# Reshaping a minibinder against a COQ10 START domain protein

The surface this binder covers has two parts. On one side, strands and loops offer a leucine, a valine and exposed backbone. On the other runs a long helix, with arginines toward one end and a hydrophobic patch flanked by glutamates toward the other. The target is a coenzyme Q-binding protein with a COQ10 START domain, from the Terrabacteria group.

Target sequence: MAHVKKSIYIHAPVEKVYALARDPNRWATFYVGLSEAEEITGHGEVGTVVKHHYLMAGMRFPVTSRVLVDSIGPTGAQWKGKIEGPLDGEQTWDYIPKNGGTEVTVSIDYTLPGAVLGRIANRLLVERIQERAMEQTLENLKILCEEGTG

The 70-residue minibinder meets this surface with its first two helices.

Starting binder: SKELEEASEEFFMAADEYEDYDPKSSEKIQRELILAKQSDKYTVEQKIEITRKFIKIAKEFGEKAKKEQQ

Structure prediction before any mutation:
């Protein structure tokens, strides 16, 4: 079991940031390693199911994502999702309004696929790479939200 | 596109490796690539070609940085 926790400040209101981040059709545009959705059942609400792939160690792993929490209100937003397949994980995204922008915090618990461990012997290297991938994911979301396109 | 997705992951790996040596340069090329990939100005094949050029750049910087640390 590996864990990642990262935060970023985005100069955009929570409503804009969350609208982009919660949309399954937009996940591949910012989330490092995540493929375009091949099948979506739902529209991003709780119970939405997405079939896609996660790319790790030069391999594509078929995975299913399920939305567990999709909540926005006056004090911010929270999203929770679960990914299942050769790679299992659960993540929580918190969106807190702060100084006219949004503080985004992601916490992820995940297990590495056996095929990855068989190809790359250094578990700590793989875990560092996934941590950096999540940092870049947050930076990508920031770039897209601040570009003025949505 | 499966090919763009795979190239994008390869770029991330290459850029992450050299980020330890020059984090500002790595951040800059990652920003340039995400903006290009989001742009409607490029076809999917053009985005793949751009990504592959950035893979080459990132790998060349990484190799140079490793030699300078010897």
């Amino acid at each position: 079991m590996a864990h990642v926790k990262k935060s970023i400040y985005i100069h955009a209101p929570v409503e804009k940031v969350y609208a982009l981040a919660r949309d399954p059709n937009r996940w591949a545009t910012f989330y490092v390693g995540l493929s375009e959705a091949e099948e979506i059942t739902g529209h991003g609400e709780v119970g939405t199911v997405v079939k896609h792939h996660y790319l790790m160690a030069g391999m594509r792993f078929p995975v299913t994502s399920r939305v567990l929490v999709d909540s926005i209100g006056p004090t911010g937003a929270q999203w929770k999702g679960k990914i299942e397949g050769p790679l299992d994980g659960e993540q929580t995204w918190d969106y807190i309004p702060k100084n006219g922008g949004t503080e985004v915090t992601v916490s992820i618990d995940y297990t590495l696929p056996g095929a990855v461990l068989g190809r790359i012997a250094n578990r700590l290297l793989v875990e560092r790479i996934q941590e950096r991938a999540m940092e870049q994911t947050l930076e990508n979301l920031k770039i897209l939200c601040e570009e003025g396109t949505g | 596109s499966k090919e763009l997705e795979e190239a994008s992951e390869e770029f991330f790996m290459a850029a992450d490796e050299y980020e330890d040596y020059d984090p500002k340069s790595s951040e800059k090329i990652q920003r340039e690539l995400i903006l290009a990939k989001q742009s409607d100005k490029y076809t999917v094949e053009q985005k793949i070609e751009i990504t592959r050029k950035f893979i080459k750049i990132a790998k060349e910087f990484g190799e140079k940085a490793k030699k300078e640390q010897q």

Every structure and outcome here is computed, and none is measured. Each mutant is built on the best design so far and compared with it. Substitutions are always in the binder.

## Glu9→Lys + Phe12→Tyr

In helix 1, Glu9 rests on the target's Leu55, while Phe12 sits among target residues Val32, Arg132, Ala133 and Gln136. Once both substitutions are made, the predicted interaction is severely undermined. The mutant cannot be placed reliably on the target, and the blame cannot be assigned to either change alone.

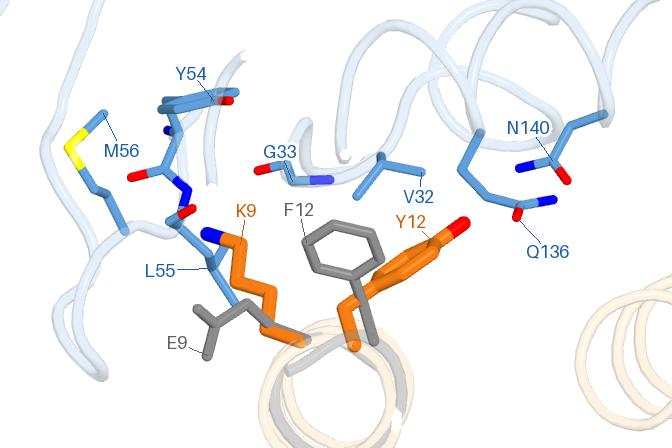
Glu9→Lys + Phe12→Tyr laid onto the earlier pose near target Val32, Leu55 and Gln136, with old side chains gray, new ones orange and target residues blue. Dashes in these pictures mark polar contacts in a single prediction; the text goes by what most predictions agree on, which may be fewer bonds.

## Glu9→Ala

This substitution trims the side chain lying against target Leu55 to a methyl group. The prediction is a probable wash, and Glu9 stays. Alanine only grazes Leu55, which suggests that the glutamate contributes little overall.

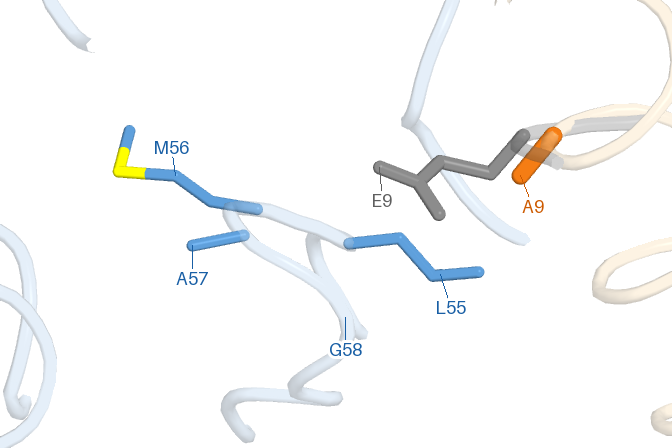
Glu9→Ala beside target Leu55, Met56, Ala57 and Gly58.

## Glu5→Trp

Glu5, in helix 1, touches target Ser35 and forms a salt bridge with target Arg60. It also hydrogen-bonds to the backbone of target Glu36, close to that residue's negative charge. Here is the call for tryptophan: predicted binding is up, and Trp5 is carried forward.

The indole spreads over the target's Ser35, His53, Tyr54, Leu55 and Arg60, and Trp5 hydrogen-bonds to the backbone of target Gly33. Broad packing and relief from charge repulsion probably outweigh the lost salt bridge.

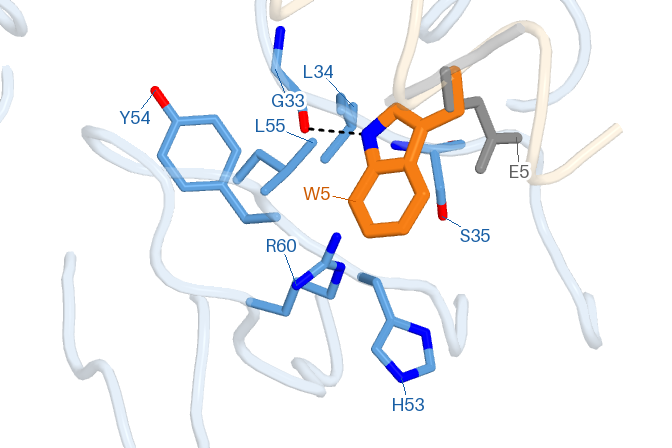
Glu5→Trp among target Gly33, Ser35, His53, Tyr54, Leu55 and Arg60.

## Arg31→Leu

In helix 2, Arg31 lies against target Ile143 and pairs with target Glu147. There is reason to expect that leucine makes binding much weaker. No dependable bound arrangement emerges, perhaps because leucine offers a greasy surface but no charge for Glu147.

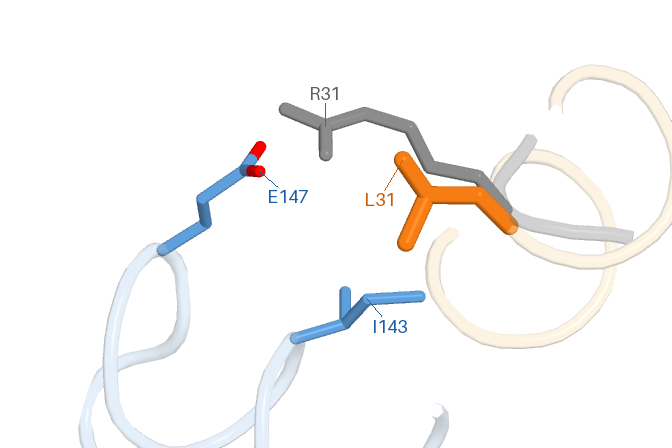
Arg31→Leu overlaid on the earlier pose, with target Ile143 and Glu147.

## Ile34→Arg

Ile34, a turn further along helix 2, covers the target's Asn140, Ile143 and Leu144. Arginine here is predicted to yield a far looser binder. Its placement is uncertain, but burying a charge against this largely hydrophobic patch is likely to be costly.

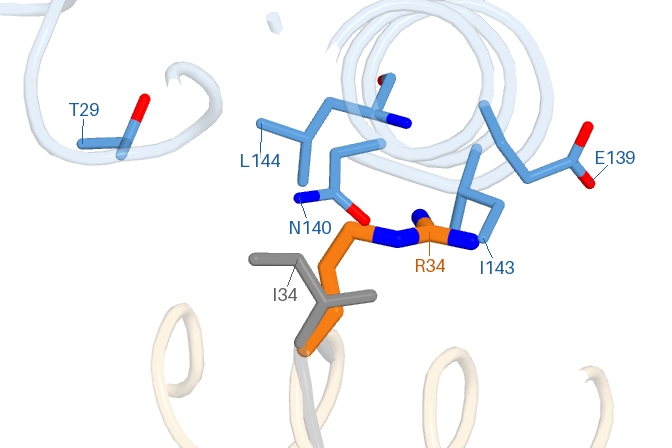
Ile34→Arg overlaid on the earlier pose, near target Asn140, Ile143 and Leu144.

## Arg31→Tyr

An aromatic ring now replaces the arginine that contacts target Ile143 and Glu147. With this change, the modelled interaction is badly weakened, and Arg31 stays. As with leucine, there is no trustworthy pose, which suggests that bulk cannot stand in for arginine's reach and charge.

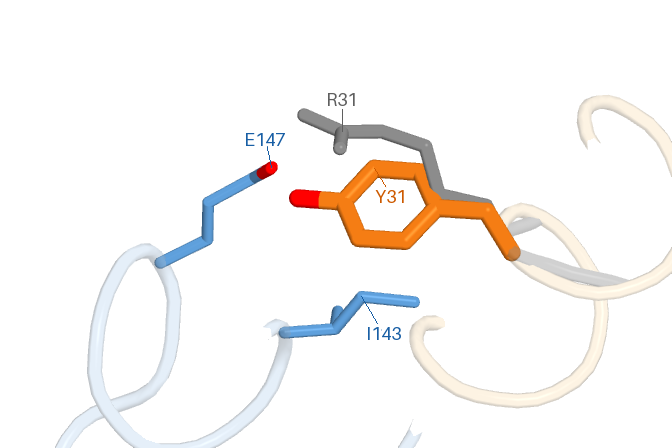
Arg31→Tyr set on the earlier pose beside target Ile143 and Glu147.

## Glu27→Lys

Glu27, in helix 2, sits near another negative charge, the target's Glu139. Reversing the charge is computed to be a probable improvement, and Lys27 is kept. The lysine hardly reaches Glu139, so the gain seems to come from removing repulsion more than from making a new contact.

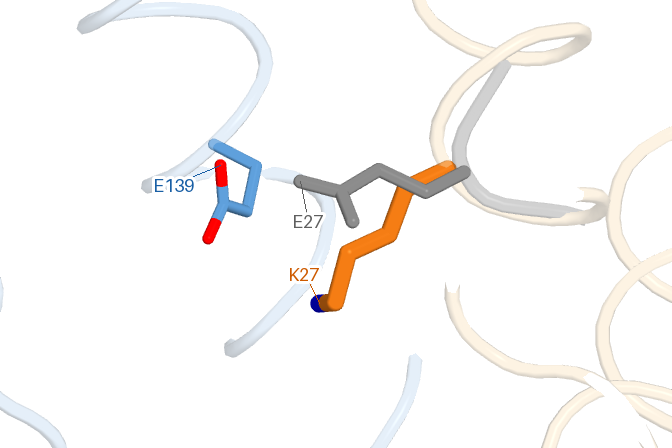
Glu27→Lys near target Glu139.

## Leu35→Thr

Leu35, in helix 2, leans on target Ile143. The call for threonine is that predicted binding goes down. The shorter, more polar side chain only brushes Ile143, and that lost packing may explain the drop. Elsewhere, binder Met13 gains contact with target Ala57, while binder Asp16 loses its salt bridge to target Arg128.

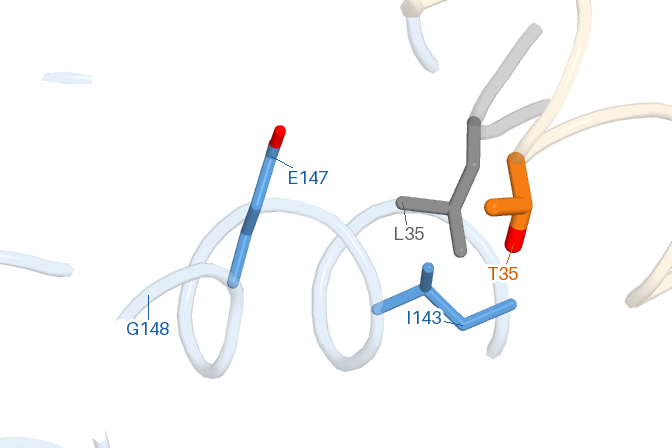
Leu35→Thr with target Ile143, Glu147 and Gly148.

## Glu9→Arg

The glutamate on target Leu55 becomes a long, positive side chain. Binding is expected to be much weaker, and the model finds no convincing pose. Since alanine is tolerated, losing the acid is unlikely to be the cause. A positive charge probably suits this spot poorly, which would also fit the earlier mutant containing Lys9.

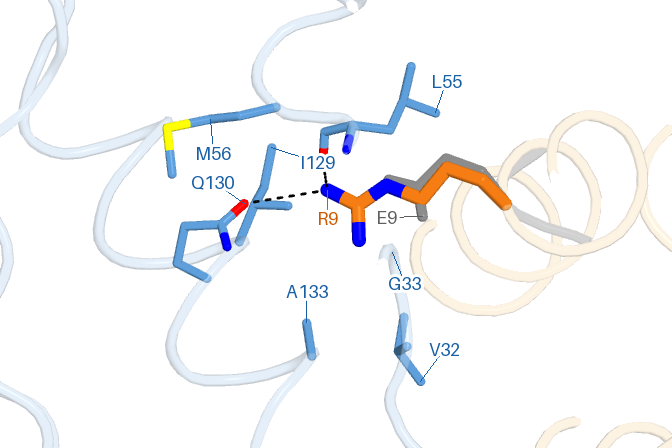
Glu9→Arg with target Val32, Leu55, Ile129 and Ala133.

## Ile34→Phe

This substitution enlarges the hydrophobic residue over target Asn140, Ile143 and Leu144. It yields a tighter binder in the prediction, so Phe34 joins the design.

The ring touches the same residues and may cover them more fully. Helix 1 contacts shift too. Binder Glu9 hydrogen-bonds to the backbone of target Gly58 and binder Met13 reaches target Ala57, while binder Glu19 loses its salt bridge to target Arg132.

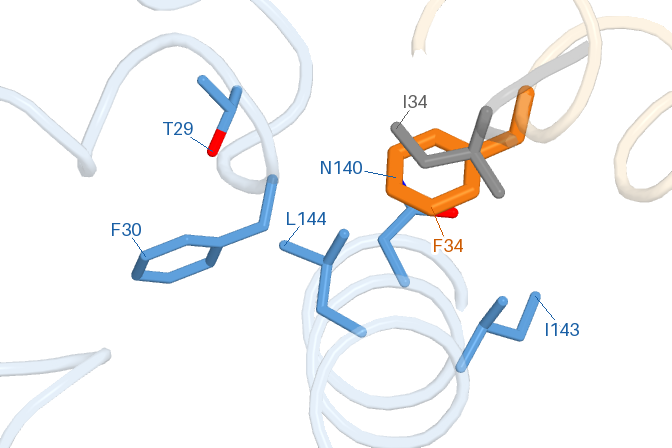
Ile34→Phe among target Thr29, Phe30, Asn140, Ile143 and Leu144.

## Lys2→Asn

Lys2, at the start of helix 1, is close to the target's similarly charged Arg60. Once asparagine is in place, the predicted interaction stays about level, and Lys2 remains. Asn2 makes no lasting target contact, so any repulsion it removes appears minor.

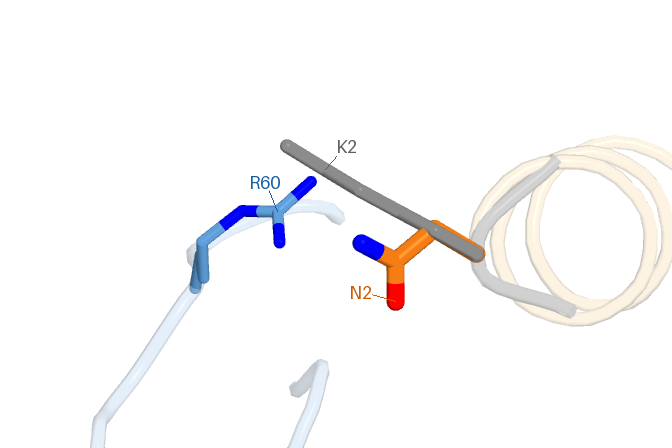
Lys2→Asn near target Arg60.

## Gln30→Asn + Ile50→Leu

Gln30, in helix 2, rests against target Gln136, while Ile50, in helix 3, has no stable contact with the target. The forecast for the pair is probable impairment. Asn30 still meets Gln136, and Leu50 stays out of the interface. With both gains and losses along helix 1, the contacts give no clear explanation.

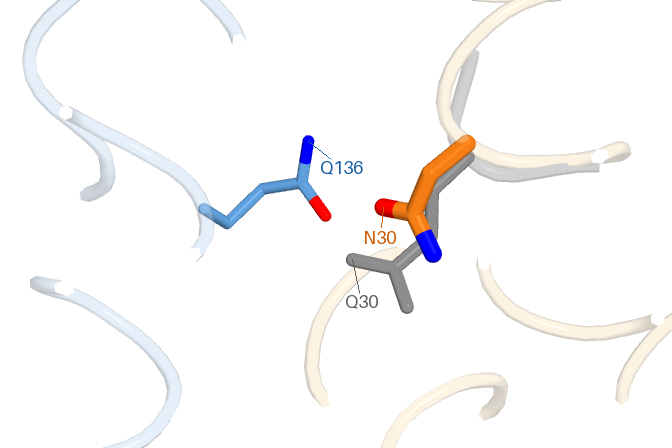
Gln30→Asn beside target Gln136.

## Lys2→Gln + Leu35→Trp

Lys2 lies near target Arg60, and Leu35 now only skims target Ile143. The call for this pair: modelled binding is down. Gln2 makes little contact with Arg60, while Trp35 presses against target Ile143 and Glu147. The added contact does not explain the decline. Since position 2 tolerates asparagine, the bulky tryptophan is the likelier cause, though it is not tested alone.

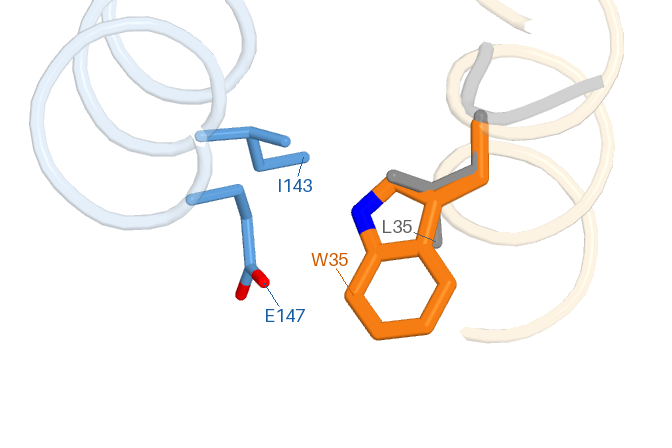
Leu35→Trp with target Ile143 and Glu147.

## Asp20→Lys + Gln30→Glu

Asp20, in helix 1, forms salt bridges with target Arg128 and Arg132, and Gln30 touches target Gln136. The pair is expected to make binding neither stronger nor weaker, and it is not kept. Lys20 gives up those bridges, while Glu30 stays on Gln136 and forms its own bridge to Arg132. The effects may cancel.

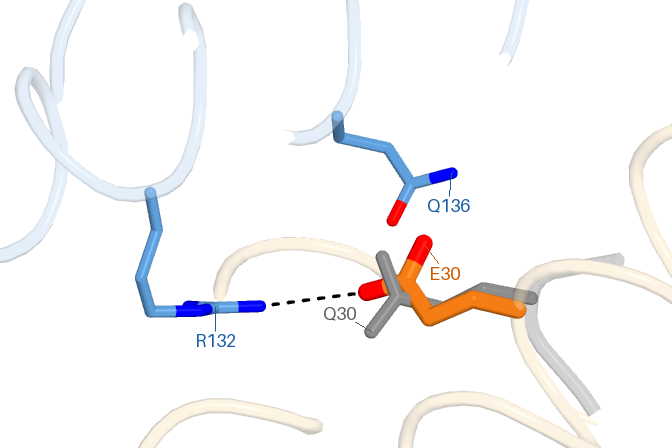
Gln30→Glu with target Arg132 and Gln136.

## Phe34→Ser

A small polar side chain replaces the ring on target Asn140, Ile143 and Leu144. The predicted result is a much looser binder. Ser34 hydrogen-bonds to Asn140, and binder Gln38 gains hydrogen bonds to the target backbone. These apparently cannot repay the loss of the ring's packing and of the salt bridge from binder Arg31 to target Glu147.

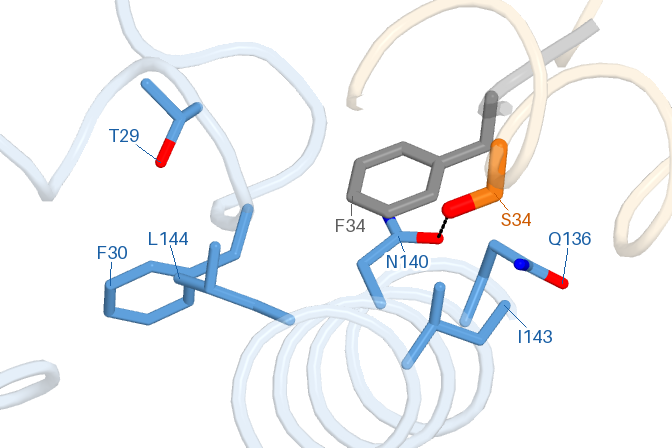
Phe34→Ser near target Phe30, Asn140, Ile143 and Leu144.

## Trp5→Tyr

Trp5 spans the target's Leu34, Ser35, His53, Tyr54, Leu55 and Arg60, and hydrogen-bonds to target Gly33. Once tyrosine takes over, the computed interaction is weakened. Tyr5 keeps the hydrogen bond and the contacts with the loop and Leu55, but loses His53, Tyr54 and Arg60. The smaller ring probably bridges loop and strand less well.

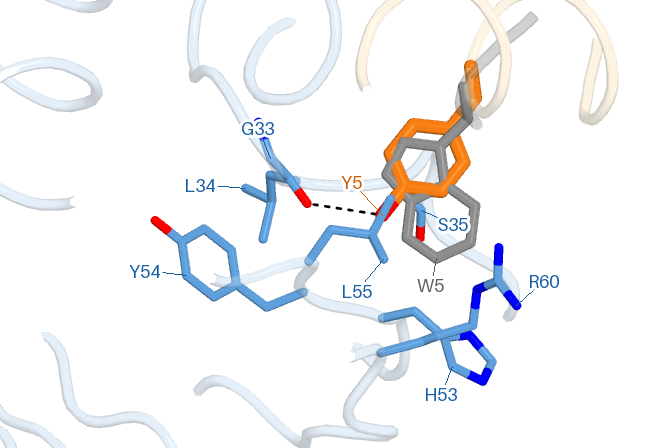
Trp5→Tyr among target Gly33, Ser35, His53, Tyr54, Leu55 and Arg60.

## Glu9→Tyr + Asp20→Asn

Glu9 now touches target Leu55 and hydrogen-bonds to the backbone of target Ala57 and Gly58. Asp20 pairs with target Arg128 and Arg132. Here the call is that predicted binding goes up, and both substitutions are kept.

Tyr9 lies across the target's Val32, Gly33, Leu55, Met56 and Ala57, retaining a hydrogen bond to the Ala57 backbone. Asn20 trades the salt bridges for a hydrogen bond to Arg132. Broader packing is a plausible source of the gain, but neither change is tested alone.

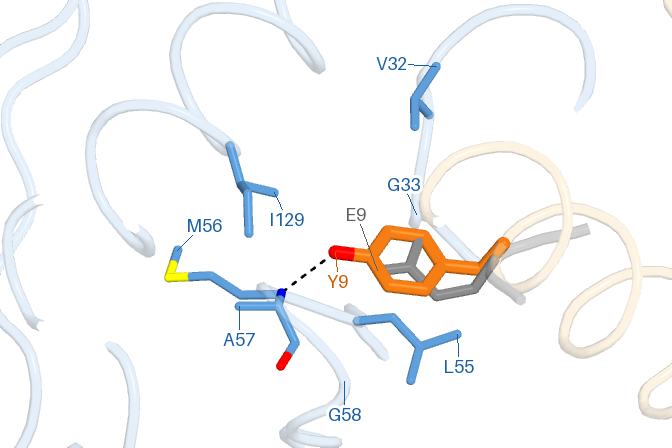
Glu9→Tyr with target Val32, Gly33, Leu55, Met56 and Ala57.

## What this target wants

The best design overall carries Glu5→Trp + Glu9→Tyr + Asp20→Asn + Glu27→Lys + Ile34→Phe. It is predicted to bind far better than the starting design, with a confidently modelled interface.

Final binder: SKELWEASYEFFMAADEYENYDPKSSKKIQRELFLAKQSDKYTVEQKIEITRKFIKIAKEFGEKAKKEQQ

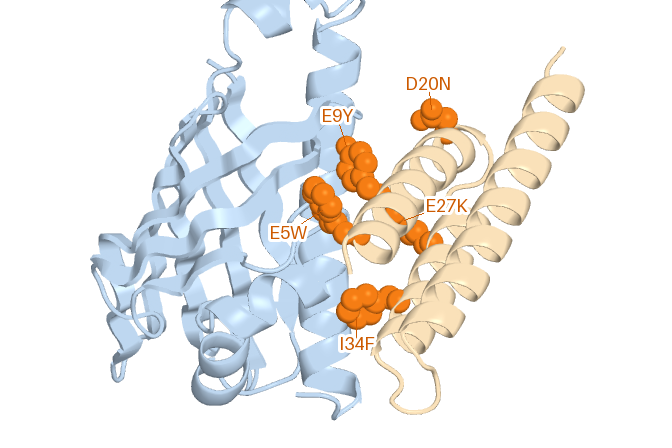
The final complex, with the target pale blue, the binder pale orange and side chains that differ from the start as orange spheres.

On helix 1, the predictions favor aromatic side chains against the target's strands and loops. Tryptophan beats both glutamate and tyrosine at position 5, and Tyr9 is favored in combination with Asn20. The binder's Phe12 and Met13 extend the packing to target Ile129, while its Asp16 pairs with target Arg128 and Arg132.

On helix 2, they favor phenylalanine at position 34 over target Ile143 and Leu144, leucine at 35, arginine at 31 to reach target Glu147, and lysine over glutamate at 27. They argue against a positive charge at position 9, leucine or tyrosine at 31, a charged or small polar residue at 34, and threonine or possibly tryptophan at 35.